A nanobody against a Cupriavidus DUF3077 protein

Our starting design was a nanobody that sat with its CDR2 and CDR3 against a helix and nearby loops of the target, a DUF3077 domain-containing protein from Cupriavidus. Nothing here was measured experimentally: the structures and the effects on binding were all predicted by computation.

The target sequence: MTDIEHDDLFRRVGYYDFRAYTQRTSNGLNQGFVLVLHHMMLGTVQSVFRAGKPQAQSAIALAMALEKLQHLVAIAAEDDLPLGSGEQSI

The starting nanobody: EVQLVESGGGLVQPGGSLTLSCAASGFTFPIYGMAWYRQAPGKKRELVAYISKSGLTVYMKSVKGRFTISRDNAKNSVYLQMNSLRAEDTAVYYCAAHDPSYDDFYWGQGTLVTVSS

In silico complex, binder last:
Amino acid sequence: MTDIEHDDLFRRVGYYDFRAYTQRTSNGLNQGFVLVLHHMMLGTVQSVFRAGKPQAQSAIALAMALEKLQHLVAIAAEDDLPLGSGEQSI
Amino acid sequence: EVQLVESGGGLVQPGGSLTLSCAASGFTFPIYGMAWYRQAPGKKRELVAYISKSGLTVYMKSVKGRFTISRDNAKNSVYLQMNSLRAEDTAVYYCAAHDPSYDDFYWGQGTLVTVSS
């Protein structure tokens, strides 16, 4: 089993929480995701972003999720993310 | 034409070190993930280390802390520093370029690493 070397599967930037993870697909591949929680005055919005396409190697899918997380963190540091419920495409 | 050319393999004693190099051409190197895989006789080829286009690294559990993958986008090259080598590290090592959009790999020809007394 391959271990991920980056400790930062979770980041907090302002009122955003980010978590990178993977899930097994129905055909045995691995899809990377980033879960984003946006804490606002009236409540918390939860959104999920896919990190590229499914990969045969779970470690690679997770590295892609971490890369997506870093991208989203950079956007959130400069602008609000365009969030909604469910899966996002940015 | 995509080409990946490995070098730096050889015979080394247990506890020794080697640096593998891979020179890439024929594709836009900075936007690809890069990897080292290895295949020992009679075994399946296995991921040793991966480095994303942004420099994020992942390692096989048994090599974590002993091996370091790095890349130099200016030289279109990827490296594997192997320290504290063990007999079980004996294998042919392959450089691979990873296109995550299609989960496609392009492969080098391999370089043999033998760890033996």

With each chain numbered sequentially, the binder's Y50, L56, V58, H98, P100 and F105 covered a largely nonpolar stretch of the target helix, including A59, I60, A63, M64 and L66. Beside it, the binder's S52 and S54 hydrogen-bonded to target E67. CDR3 also reached the loop around target Q55, while binder Y59, K61 and K64 met the target's N-terminal segment. Each candidate was compared with the baseline, meaning the best design up to that point.

1. The replacement D103->G, in CDR3, ranked far worse. The aspartate had rested against target Q55 and hydrogen-bonded to the backbone of target A56, and with glycine the binder could not be placed reliably. Removing the side chain probably cost that anchor, and may also have loosened the loop. The starting design remained the baseline.

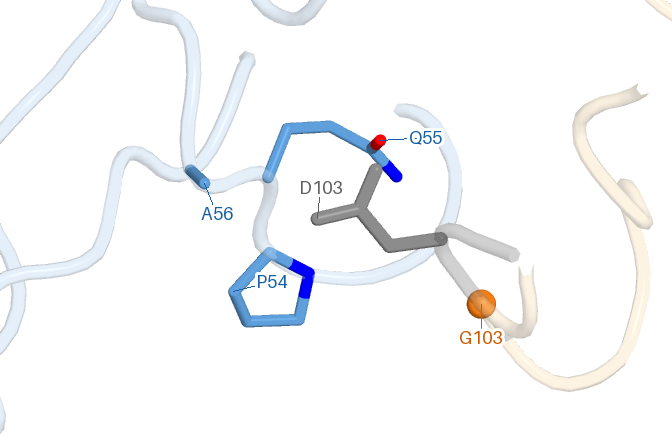
D103->G beside target P54, Q55 and A56, with the old side chain in gray, the new residue in orange and target residues in blue. The close-ups each come from a single predicted structure, whose polar contacts are dashed; only those that persist from model to model count as bonds in the text.

2. With S52->D, in CDR2, predicted binding was far weaker. The serine had made a hydrogen bond to target E67, and the candidate gave no dependable complex to inspect. Aspartate would put a negative charge next to that glutamate, so we can reasonably suspect repulsion.

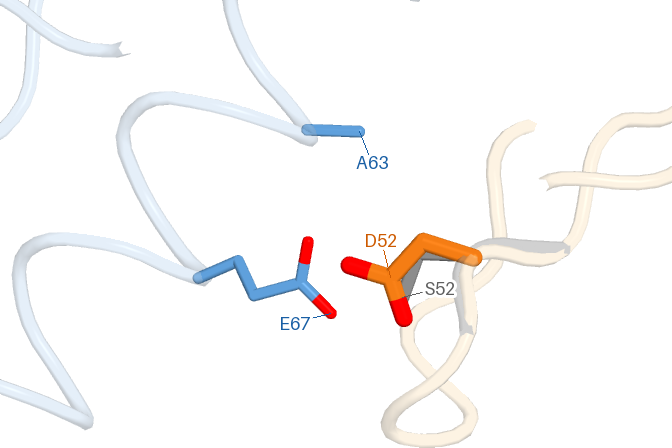
S52->D near target A63 and E67, with the candidate laid onto the earlier design's pose.

3. S101->A, in CDR3, ranked about the same, and the serine stayed. Both residues only grazed target K53, which suggests that the hydroxyl had been contributing little at this edge of the interface.

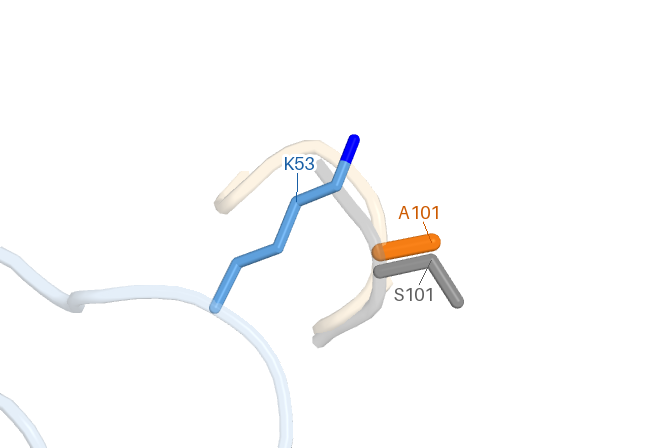
S101->A next to target K53.

4. S52->T made predicted binding far stronger and became the baseline. Threonine preserved the hydrogen bond to target E67 and added close contact with both that residue and target A63. Compare the aspartate tried here: threonine still offered a hydroxyl to the glutamate, and its extra methyl group apparently filled space against the helix that serine had left open.

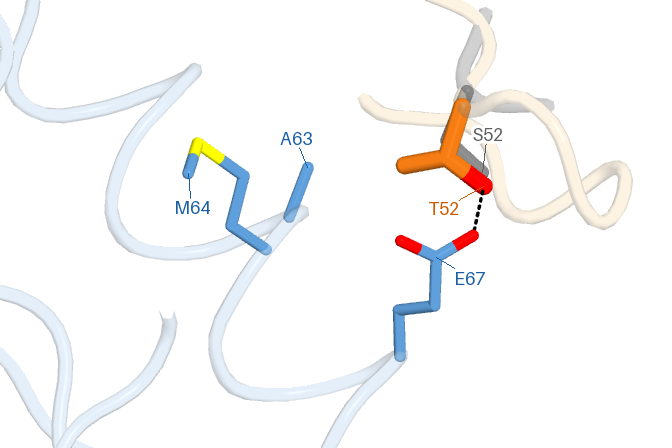
S52->T with target A63, M64 and E67.

5. The candidate carrying H98->A, in CDR3, ranked far worse and was dropped. In the baseline, the histidine hydrogen-bonded to target Q55. With alanine, no convincing bound arrangement emerged. A methyl group could supply neither the polar bond nor the bulk of the ring, and either loss may have mattered.

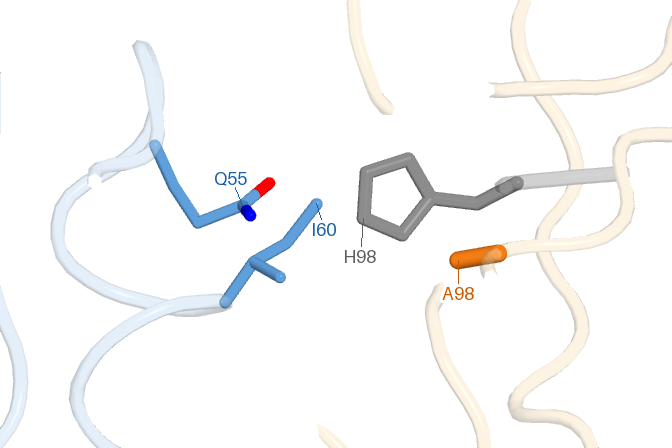
H98->A with target Q55 and I60.

6. After S54->H, in CDR2, predicted binding was essentially unchanged, so serine was retained. Histidine lost the side-chain hydrogen bond to target E67, but still lay against that residue and bonded to it through the backbone. The serine hydroxyl therefore seemed dispensable while those other contacts survived.

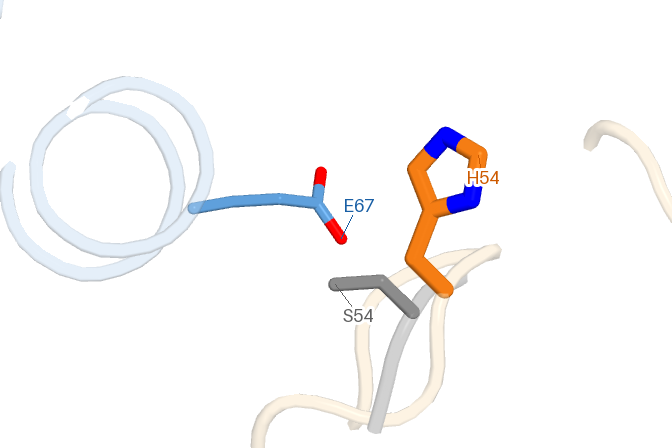
S54->H beside target E67.

7. Y50->W, V58->Y and F105->Y, made together, ranked far worse. In the baseline, binder Y50 had touched target I60 and A63, binder V58 had met target I4, H6 and A63, and binder F105 had leaned on target I60. The candidate had no trustworthy placement and was set aside. Every replacement enlarged a side chain already in contact, so crowding was plausible, but we cannot assign it to any one of them.

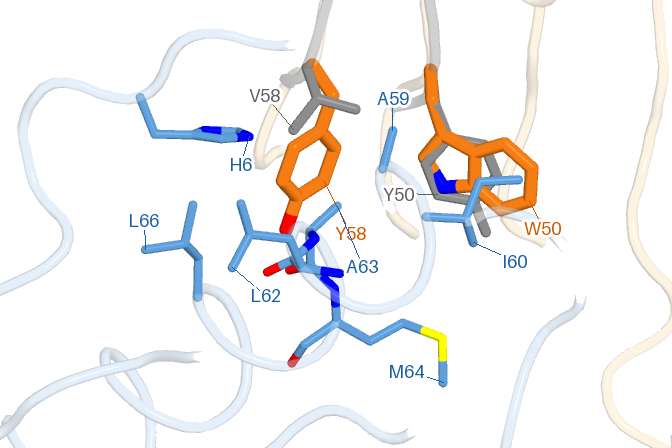
V58->Y and Y50->W among target H6, A59, I60, L62, A63, M64 and L66, with the candidate laid onto the earlier design's pose.

8. Combining T52->N, S54->Q and F105->M gave far weaker predicted binding, and none was kept. The threonine and serine had both hydrogen-bonded to target E67, and the phenylalanine had covered target I60. The new complex was too uncertain to read. Longer amides may have fitted poorly around the glutamate, or flexible methionine may have been a poor substitute for the ring.

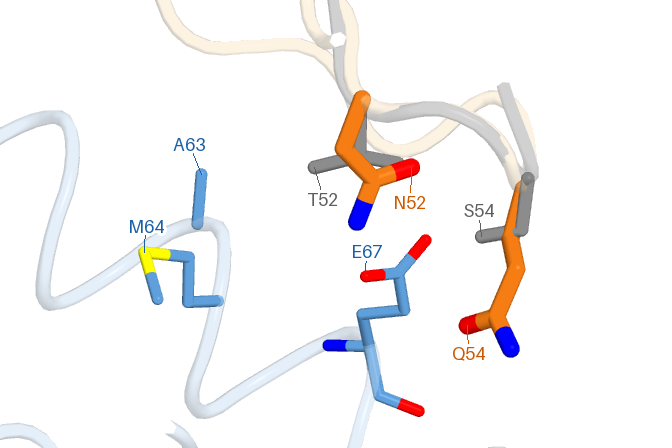
T52->N and S54->Q near target A63, M64 and E67, with the candidate superimposed on the earlier design's pose.

9. The binder replacement K53->R, in CDR2, left the ranking about level and the baseline as it was. Lysine and arginine alike made only glancing contact with target E67. You might expect a positive charge near a glutamate to be useful, but neither side chain formed a salt bridge in the models.

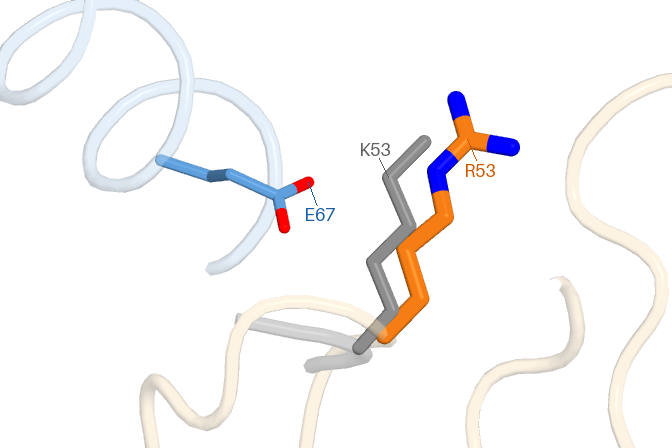
Binder K53->R near target E67.

10. A candidate with S54->R, L56->I and D103->T ranked worse and was not carried forward. Arginine kept the backbone bond to target E67 but lost the side-chain one. Isoleucine touched target A63, L66 and E67, where leucine had touched L66, E67 and Q70. Threonine bonded to the backbone of target P54, giving up the aspartate's contacts with Q55 and A56. The whole binder also shifted, separating its V58 from target A63 and moving the backbone bond of its P100 from target Q55 to target K53. No single replacement could be blamed.

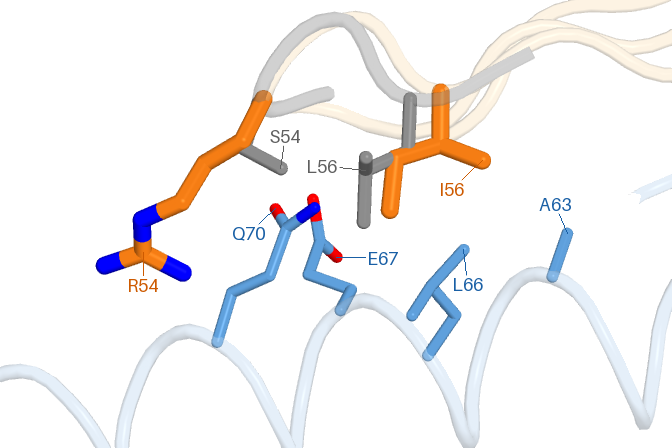
L56->I and S54->R with target A63, L66, E67 and Q70.

11. Predicted binding was weaker with D103->Y, so the aspartate stayed. Tyrosine reached target L29 and abandoned the contacts with target Q55 and A56. Again the binder moved, its V58 leaving target A63 and its P100 bonding to target K53 in place of Q55. The large ring apparently found a new surface at the expense of the existing fit.

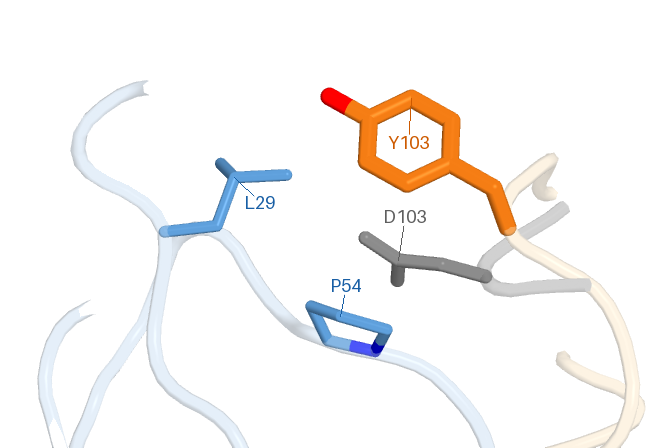
D103->Y near target L29 and P54, with the old binder laid onto the new pose.

12. Together, Y59->L, P100->Y and D103->H ranked better, and all three entered the baseline. Y59 had only skimmed the target's N-terminal segment in the preceding baseline, whereas leucine lay against target D3 and hydrogen-bonded to it through the backbone. Y100 gave up proline's backbone bond to target Q55, kept contact with M64 and added a hydrogen bond to E67. H103 lost the aspartate's bond to target A56 and merely brushed P54 and Q55. Elsewhere, binder L47, V58 and K61 gained contacts with target Q57, T2 and M1, respectively, though K61 left D3. The gains may have outweighed a looser hold on the Q55 loop, but the credit belonged to the combination.

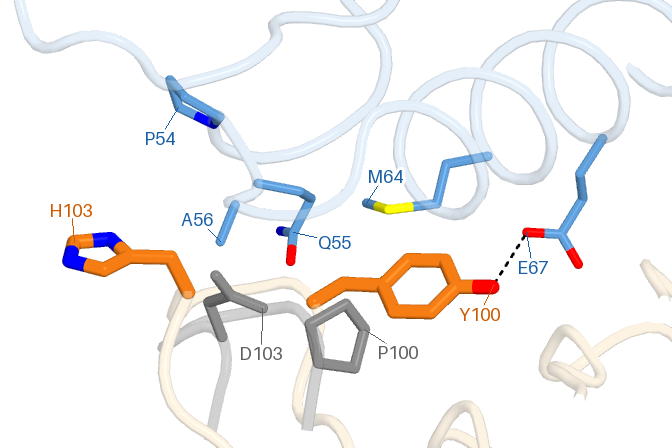
P100->Y and D103->H with target P54, Q55, A56, M64 and E67.

13. V58->N, in CDR2, made predicted binding far weaker and was discarded. Valine had nestled among target T2, I4 and A63, between the N-terminal segment and the helix. Asparagine still touched I4 and even bonded to the backbone of target A59, but the binder shifted and its L59 lost its hydrogen bonds to target D3. The likely lesson is that a new polar bond did not make up for a snug nonpolar fit.

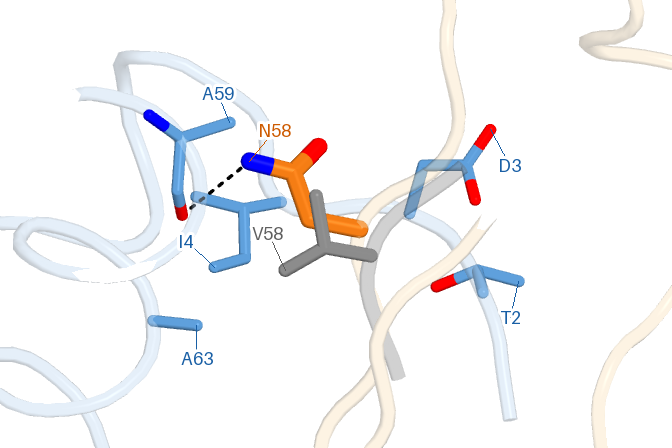
V58->N among target T2, D3, I4, A59 and A63.

14. With L56->V, also in CDR2, predicted binding was stronger, and the baseline moved to this candidate. Leucine had been touching target A63 and L66, while valine touched L66 and E67. Binder V58 and M60 both gained contact with target A59, so the shorter side chain may have let this part of the nanobody settle more closely on the helix.

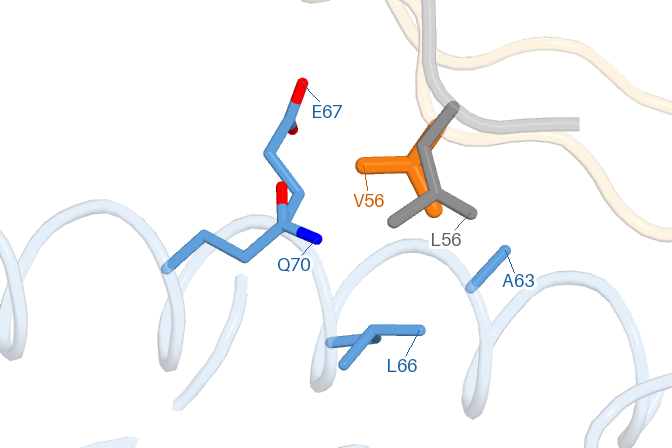
L56->V with target A63, L66, E67 and Q70.

15. H103->N ranked better and was adopted. Histidine had simply rested against target Q55. Asparagine hydrogen-bonded to Q55 and to the backbone of target P54, and also lay against target K53. Binder H98 lost its own bond to Q55, but the compact amide, able both to donate and to accept hydrogen bonds, seemed to more than compensate.

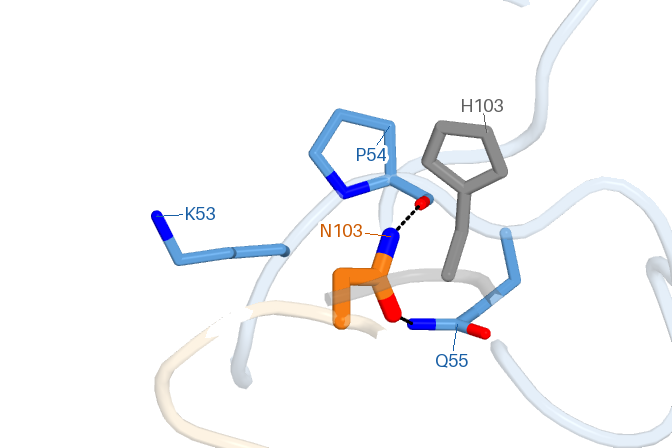
H103->N near target K53, P54 and Q55, with the old binder laid onto the new pose.

16. L59->I made no appreciable difference to predicted binding, and leucine remained. Both isomers touched target D3 and formed the same hydrogen bonds to it. Those bonds came from the binder's backbone, which probably explains why moving the side-chain branch mattered so little.

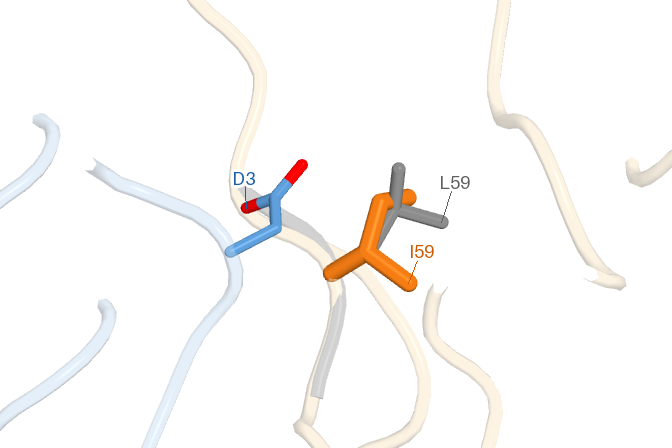
L59->I beside target D3.

17. The replacement H98->N ranked worse, so histidine was kept. In this baseline the ring sat against target M64, whereas asparagine scarcely reached M64 or Q55. Binder N103 also lost its contacts with target K53, P54 and Q55, although binder Y100 gained a backbone bond to that lysine. Taken with the alanine result, this suggested that the histidine ring helped position CDR3 as well as touching the target.

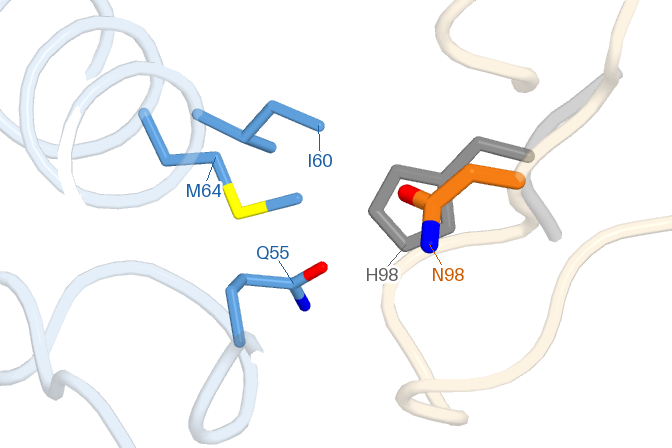
H98->N with target Q55, I60 and M64.

18. N103->D, which restored the starting residue, weakened predicted binding and was not kept. Aspartate returned to lying against target Q55 and bonding to the A56 backbone, in place of asparagine's contacts along K53, P54 and Q55. Binder H98 regained its bond to Q55 but left target M64, and binder Y50 gained target A63 while V58 lost target A59. Since the two side chains are nearly the same size, the amide's ability to donate hydrogen bonds was a plausible reason for the difference.

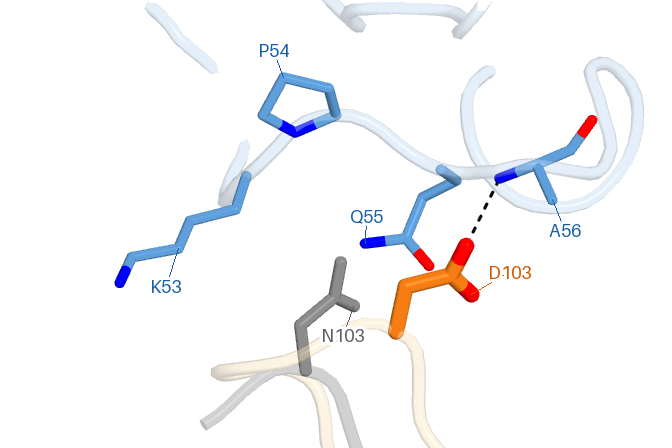
N103->D with target K53, P54, Q55 and A56.

The best design overall was candidate 15, which differed from the start by S52->T, L56->V, Y59->L, P100->Y and D103->N. It ranked far better than the starting design, and its interface was predicted with confidence.

Its sequence: EVQLVESGGGLVQPGGSLTLSCAASGFTFPIYGMAWYRQAPGKKRELVAYITKSGVTVLMKSVKGRFTISRDNAKNSVYLQMNSLRAEDTAVYYCAAHDYSYNDFYWGQGTLVTVSS

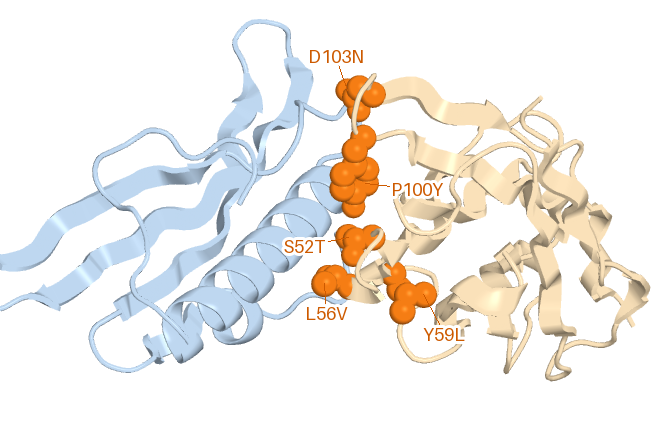
The whole final complex, with the target in pale blue, the binder in pale orange and the side chains that differ from the start as orange spheres.

So what did this target want from a binder? Along the helix, the predictions favored closely fitted nonpolar contact: binder L47, Y50 and F105 around target I60, a compact V56 against target L66, and V58 joining the helix to the N-terminal segment. Around target E67 they favored hydrogen-bond donors, most clearly T52 with its hydroxyl and methyl. Binder S54 and Y100 also bonded there, although position 54 tolerated histidine and Y100 was never tested alone.

In CDR3, the predictions favored the histidine ring at 98 and a small polar side chain at 103 facing the target's Q55 loop, with asparagine ahead of both aspartate and histidine. The target's N-terminal segment was held through the backbones of binder L59 and K61 and by a salt bridge from binder K64 to target E5, and leucine or isoleucine served about equally at 59.

The choices to avoid, on these predictions, were a negative charge at 52, a polar amide at 58, smaller residues at 98, glycine or tyrosine at 103, and enlarging positions 50, 58 and 105 all at once.